Side-chain choices in a minibinder for a cupin domain protein

The starting design is a 63-residue minibinder that lays its fifth strand along a cupin domain protein from Rhodobacterales. All structures and binding effects described here are computed, and none has been measured.

Target sequence: MTHQPVFVPANSPDLQVMKEAGRAGLRYRLLIDADGGPSSALCQGLFYIDSGHADSPHHHDVPETIHVIEGKGFAILGDKRQELSPGDTLFIPAGLVHGFEAPESMILLFTFPVERFSDVTYHDAGNA

Starting binder: SKAKYEKVDGYEVEKLDGTLLRILGVWYIEGDPDTQIFKVEDKDGDDFDSYKNPDITIKPAQN

Folding the sequences together gives this model.
């Protein structure tokens, strides 16, 4: 099947909650995802972390990029803590334990090289 | 792996607005005393993450 261009207006997708992943305080908005199709190969969305919230250290089976849209905070990247500011970009290799701390509300653009966000597996750190 | 998770019971996070969140566990990185991330549960039973910062207080839980 030949895929077609996909246009997602800035305010079109609804916010969703990461409740089933044990991250109910985190919201996301899918922008490009095969469930909203007919996109393929790439999953992209916006990740919202409220002030005082975190995203627990975890890793994925696939790499990802993170671009900071709004807010200052910190990324945990393996054994290091990296300060983040709007405009910063991270490449996070598959298998690298990472997380985020949001001293103020943050919006992060995430991209995964998979068709669907549901294809992304979360492996929590510390369960070795 | 230096990142660890330990289950914790009997404690709560208190936010500045008085909100109480039951602590379920703590993520930390060995050798980094500034990084503590709490898995917490609100009154509706929903799990999410908080972290150690000046705007919260850790206190013993009330039943």
């Amino acid at each position: 099947m030949t895929h077609q261009p996909v246009f997602v207006p800035a305010n079109s997708p609804d916010l969703q909650v990461m409740k089933e992943a044990g991250r109910a305080g985190l919201r996301y908005r899918l922008l490009i995802d095969a469930d909203g199709g007919p996109s393929s190969a790439l999953c992209q969305g916006l990740f919202y972390i409220d002030s005082g919230h975190a995203d627990s250290p975890h890793h994925h089976d696939v790499p990802e990029t993170i671009h900071v849209i709004e807010g200052k905070g910190f990324a945990i990247l393996g054994d290091k803590r990296q300060e983040l500011s709007p405009g910063d970009t991270l490449f996070i290799p598959a298998g690298l334990v990472h997380g985020f701390e949001a001293p103020e509300s943050m919006i992060l653009l995430f991209t995964f090289p998979v068709e669907r966000f549901s294809d992304v597996t979360y492996h929590d750190a510390g369960n070795a | 792996s230096k990142a660890k998770y330990e289950k914790v019971d009997g404690y709560e996070v208190e936010k500045l607005d008085g909100t109480l969140l039951r602590i379920l566990g703590v993520w930390y990185i060995e050798g980094d005393p500034d990084t503590q991330i709490f898995k917490v549960e609100d009154k509706d039973g929903d799990d999410f993450d908080s972290y150690k910062n000046p705007d919260i207080t850790i206190k013993p839980a009330q039943n």

The backbones of binder D47 and D49 hydrogen-bond to those of target A24 and A54, while binder Y51 rests against target G52 to A54 and E101 to P103. From the third and fourth strands, binder W27 and I37 cover target loop residues S56 and P57. Each variant is compared with the parent sequence, the best design up to that point.

What do D46N and D49E do in the fifth strand? Binder D46 forms a salt bridge with target K19, and binder D49 hydrogen-bonds to target A54 and S56.

Result: The variant is predicted to bind more weakly and is dropped. The model cannot place it reliably, so contacts offer no explanation.

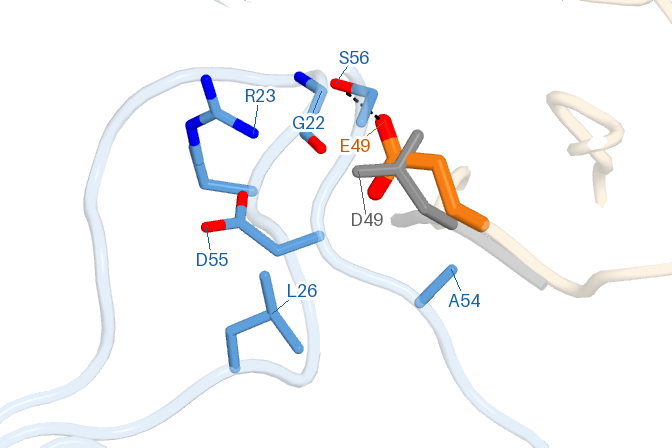
D49E, with the old side chain in gray and the new in orange, is shown near target R23, A54, D55 and S56 in blue. Each close-up shows one of several predicted models, with close polar atoms joined by dashes; the discussion ignores those that don't recur across predictions.

How does D49Q fare alongside T35R? Binder D49 sits against target A54 and S56, while T35, in a binder loop, only grazes target I76, R81 and E101.

Result: This pair underperforms badly in silico and is discarded, again without a dependable pose. Both variants lengthen binder residue 49, hinting at limited room there, though neither isolates that change.

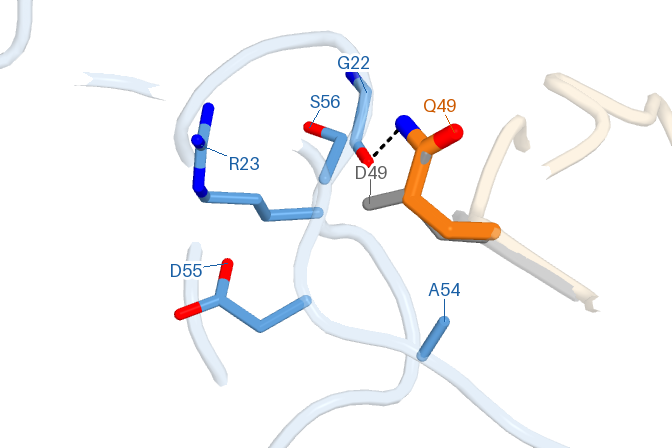
D49Q is shown with target G22, R23, A54, D55 and S56.

What follows from S50V and Y51F in the fifth strand? Binder S50 hydrogen-bonds to the backbone of target G52, and binder Y51 lies across target G52 to A54 and E101 to P103.

Result: The variant is predicted to bind much more tightly and becomes the parent sequence. Binder F51 keeps most of the ring's packing and makes a backbone hydrogen bond with target G52, while binder V50 has little target contact. Valine may steady the strand, and phenylalanine may spare the cost of burying a hydroxyl, but their shares cannot be separated.

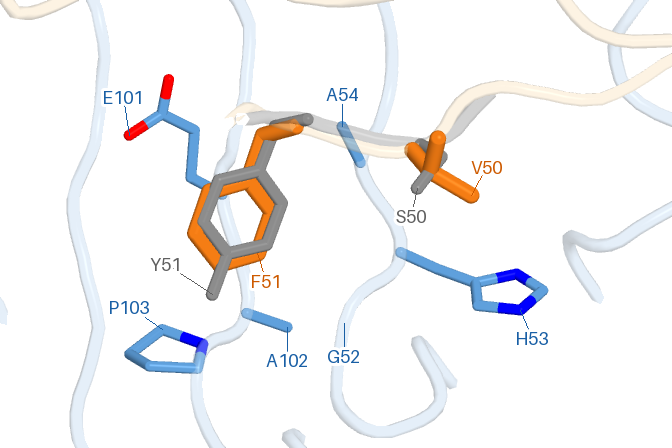
Y51F and S50V appear beside target G52 to A54 and E101 to P103.

What is the effect of Y5T with T35H? Binder Y5, in the first strand, rests on target G126, and binder T35 now contacts target I76.

Result: The variant is less likely to bind, by the model, and is set aside. Binder T5 hydrogen-bonds to the backbone of target A125, and binder H35 to target R81. These bonds may not repay the loss of the aromatic ring.

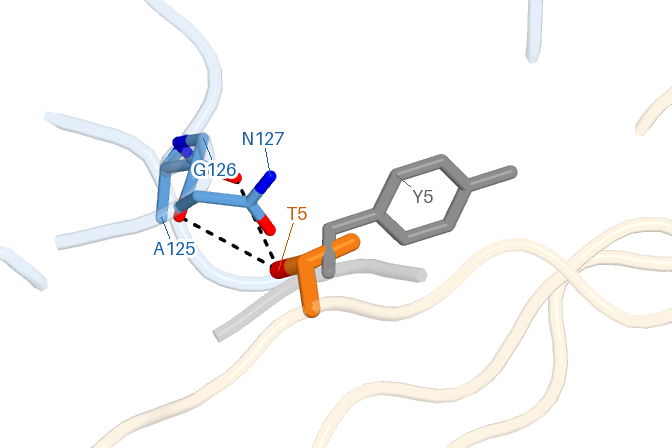
Y5T is shown with target A125, G126 and N127.

How do K4Y and F48R compare with the parent sequence? Binder K4, in the first strand, has no lasting target contact, while F48, in the fifth, lies against target G25 and H53.

Result: The pair underperforms in silico and is not kept. Binder R48 holds those contacts and adds target A24, and binder Y4 stays unengaged, but contacts with target D79 and G126 disappear. An aromatic ring may suit target H53 better than a flexible, charged chain.

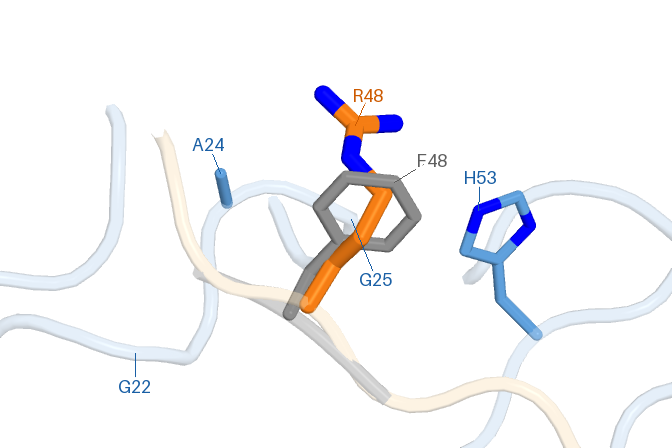
F48R appears among target G22, A24, G25 and H53.

What happens with W27Y and D49S? Binder W27 touches target P57, I76 and A125, and binder D49 bonds to target A54 and S56.

Result: Predicted binding is about the same, and the parent sequence stays. Binder Y27 reaches the same residues, and binder S49 still bonds to target A54 and S56, suggesting that the smaller side chains can do similar jobs.

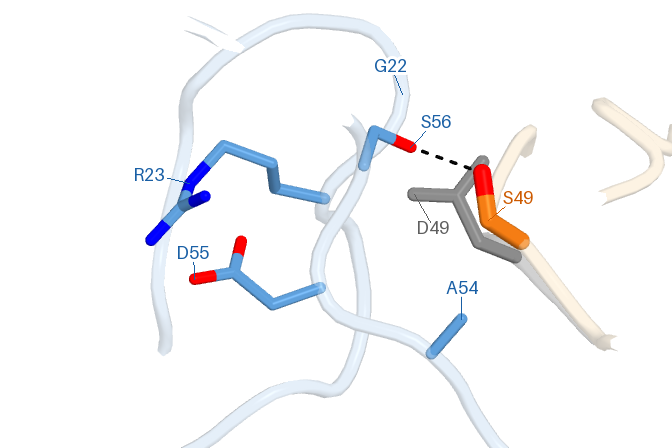
D49S is shown near target R23, A54, D55 and S56.

What does A3V do alone? Binder A3, in the first strand, just brushes target D79 and G126.

Result: The variant is predicted to bind more tightly, and A3V is carried forward. The valine settles against target P57 and V97, where its added methyl groups probably bury nonpolar surface that alanine cannot reach.

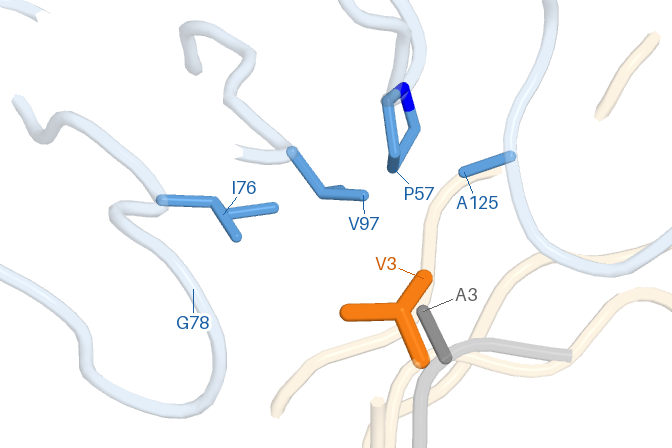
A3V is shown with target P57, I76, G78, V97 and A125.

What about K39M in the fourth strand? Binder K39 lies against target G22 and hydrogen-bonds to its backbone.

Result: The model predicts weaker binding, so lysine stays. Methionine hardly reaches target G22 and has no side-chain hydrogen-bond donor. A nonpolar group may be poorly suited to this spot beside the target's loop backbone.

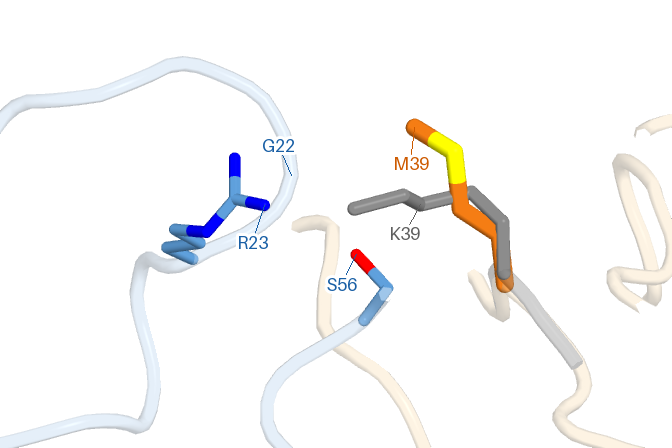
K39M appears with target G22, R23 and S56.

How does Y5I fare? Binder Y5 now contacts target G126 and A128 and shares a backbone hydrogen bond with the former.

Result: It underperforms in silico and is dropped. Binder I5 touches target A125 and G126 without that bond, and binder V3 leaves target P57 and V97. Replacing the ring with a branched side chain may shift the first strand.

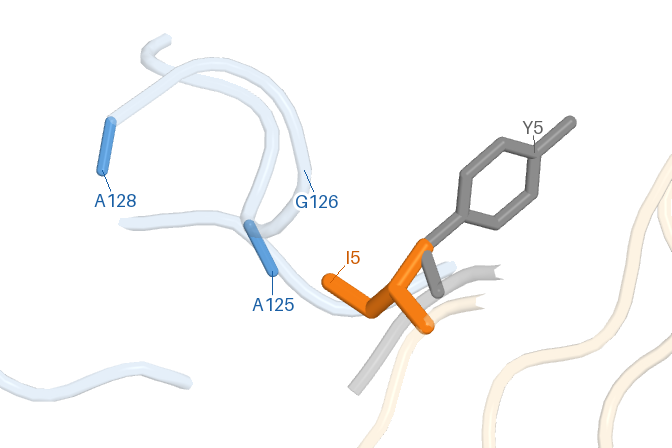
Y5I is shown beside target A125, G126 and A128.

What comes of D49P with V50M? Binder D49 hydrogen-bonds to target A54 and S56, while binder V50 skims target G52 to A54.

Result: By the model, this variant is less likely to bind, and it is not kept. Binder P49 retains the backbone bond to target A54 but no longer bonds to target S56, and binder M50 remains peripheral. Proline lacks a polar side chain and usually fits strands poorly, either of which could contribute.

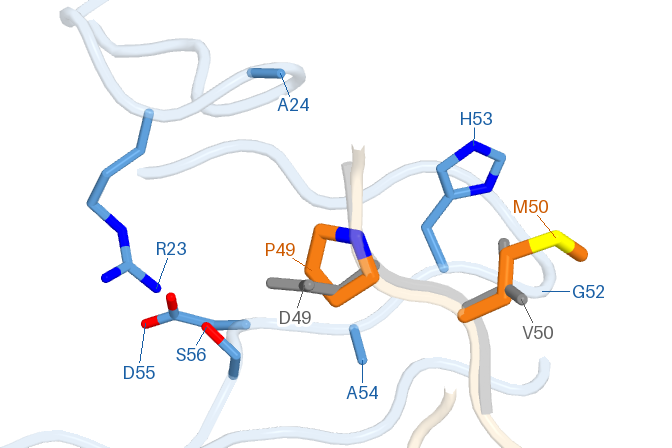
D49P and V50M appear along target G52 to S56.

What changes with K39Q and D47E? Binder K39 hydrogen-bonds to target G22, while binder D47 touches that glycine and pairs with the backbone of target A24.

Result: The variant performs about equally in silico, leaving the parent sequence in place. Binder Q39 has no persistent target contact, and binder E47 keeps the backbone pairing. The bond to target G22 thus seems dispensable, and the methionine result may have more to do with polarity.

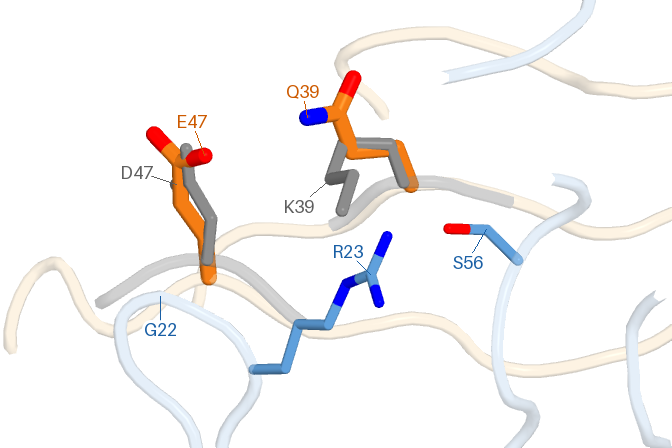
D47E and K39Q are shown with target G22, R23 and S56.

How do Y5F and V50A perform together? Binder Y5 rests on target G126 and A128, and binder V50 makes only glancing contact with target G52 to A54.

Result: The variant is predicted to bind far more weakly and is discarded. Binder F5 keeps the packing but loses the backbone bond to target G126, while binder A50 touches as little as valine does. The contacts hardly explain so large a drop. Alanine's lower preference for strands, or the missing tyrosine hydroxyl, may matter.

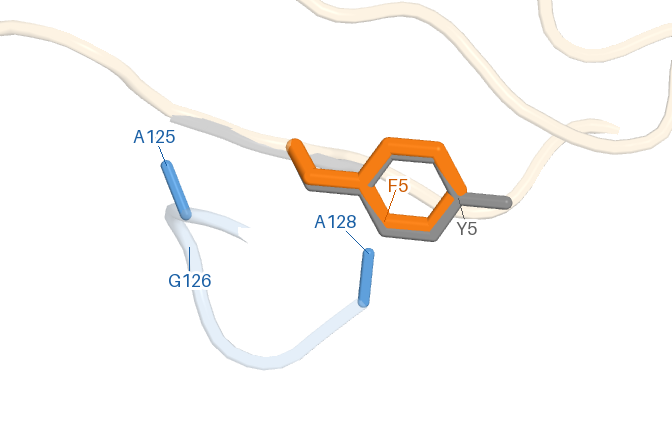
Y5F appears beside target A125, G126 and A128.

What do D49M and F51Q bring? Binder D49 bonds to target A54 and S56, and binder F51 covers target G52 to A54 and E101 to P103.

Result: The pair underperforms heavily in silico and is set aside. Binder Q51 gains a backbone bond to target G52 but loses packing against target H53 and A54. Binder M49 reaches target R23, and the pairing of binder D47 with target A24 breaks. The lost ring and the longer residue 49 may together unseat the strand.

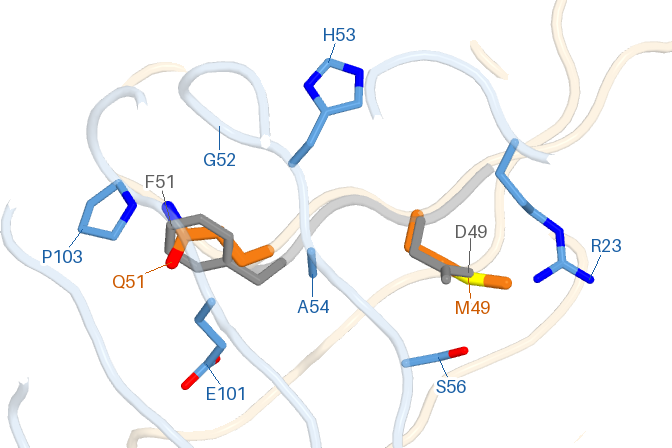
F51Q and D49M are shown with target R23, H53, A54, S56 and P103.

What happens when I29N accompanies D49S? Binder I29, in the third strand, lies against target D79, and binder D49 bonds to target A54 and S56.

Result: The variant outperforms the parent sequence in silico and replaces it. Binder N29 hydrogen-bonds to the backbone of target G78 and still touches target D79. Binder S49 keeps the backbone bond to target A54 but lets go of target S56. Asparagine plausibly suits the polar loop, and serine removes a negative charge near target D55, though neither can be credited alone.

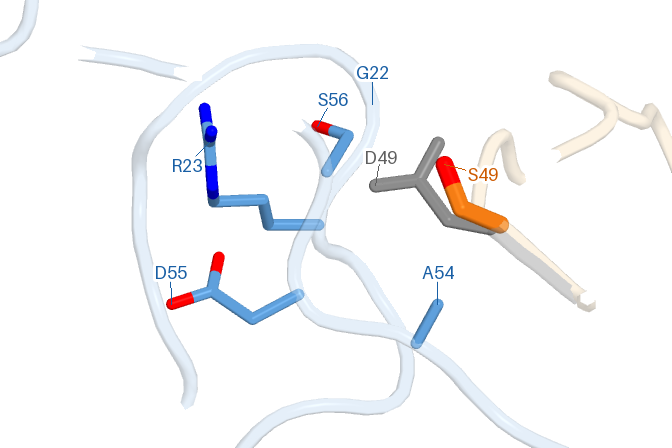
D49S appears with target G22, R23, A54, D55 and S56.

What is the effect of G31R with S49Y? G31, in a binder loop, scarcely meets target D79, and binder S49 pairs with target A54.

Result: The variant is much less likely to bind, by the model, and is dropped. Binder R31 forms a salt bridge with target D79, and binder Y49 spreads over target G22, A54 and S56. However, binder Y5 loses target G126 and A128, and binder W27 loses its bond to target A125. Bulk at position 49 may displace the binder.

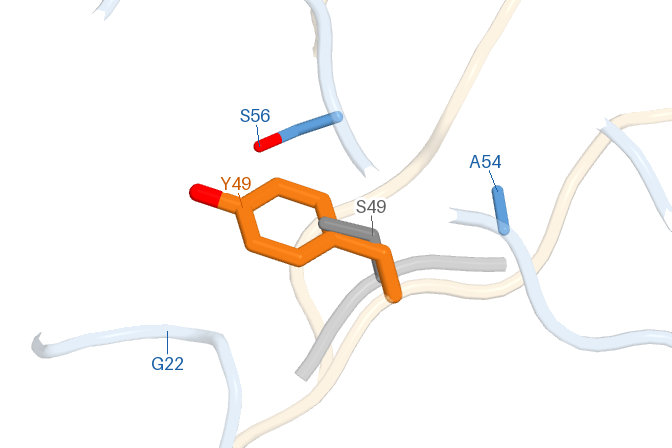
S49Y is shown among target G22, A54 and S56.

How do G31N and D46V fare? Binder G31 grazes target D79, and binder D46 now rests on target A24.

Result: Predicted binding is essentially unchanged, and the parent sequence stands. Both new side chains touch those partners only lightly, while binder N29 moves its hydrogen bond from target G78 to target D79. Neither substitution appears to add or remove much.

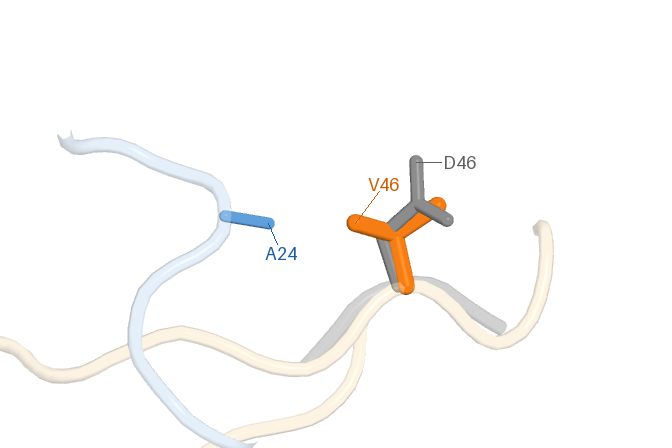
D46V is shown beside target A24.

The best design overall carries A3V, I29N, D49S, S50V and Y51F. It is predicted to bind far more tightly than the start, with a confidently modelled interface.

Final binder: SKVKYEKVDGYEVEKLDGTLLRILGVWYNEGDPDTQIFKVEDKDGDDFSVFKNPDITIKPAQN

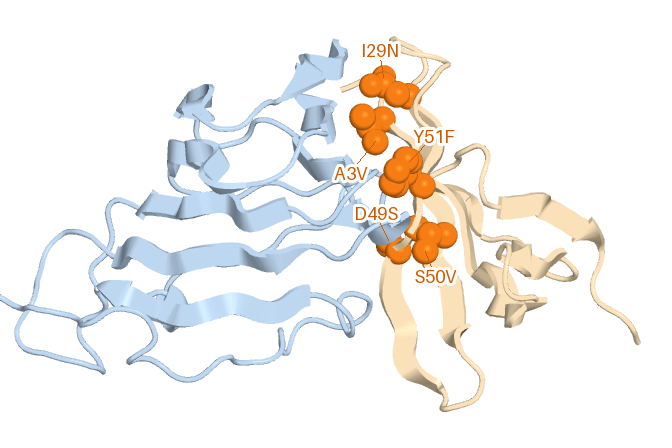
The whole final complex has the target in pale blue and the binder in pale orange, with side chains that differ from the start as orange spheres.

Against this target, the predictions favor a fifth strand that pairs with the backbone of target A24 and A54 through binder positions 47 and 49. That strand does best with phenylalanine at 48 and 51, valine at 50 and a short polar residue at 49, although all these preferences come from paired substitutions.

Elsewhere on the binder, they favor valine at 3 against target P57 and V97, tyrosine at 5 against target G126 and A128, an aromatic ring at 27 over target P57, asparagine at 29 beside target G78 and D79, and a polar side chain at 39. They argue against long or bulky residues or proline at 49, and against giving up the rings at 5, 48 or 51, even when the variant shows a new hydrogen bond or salt bridge.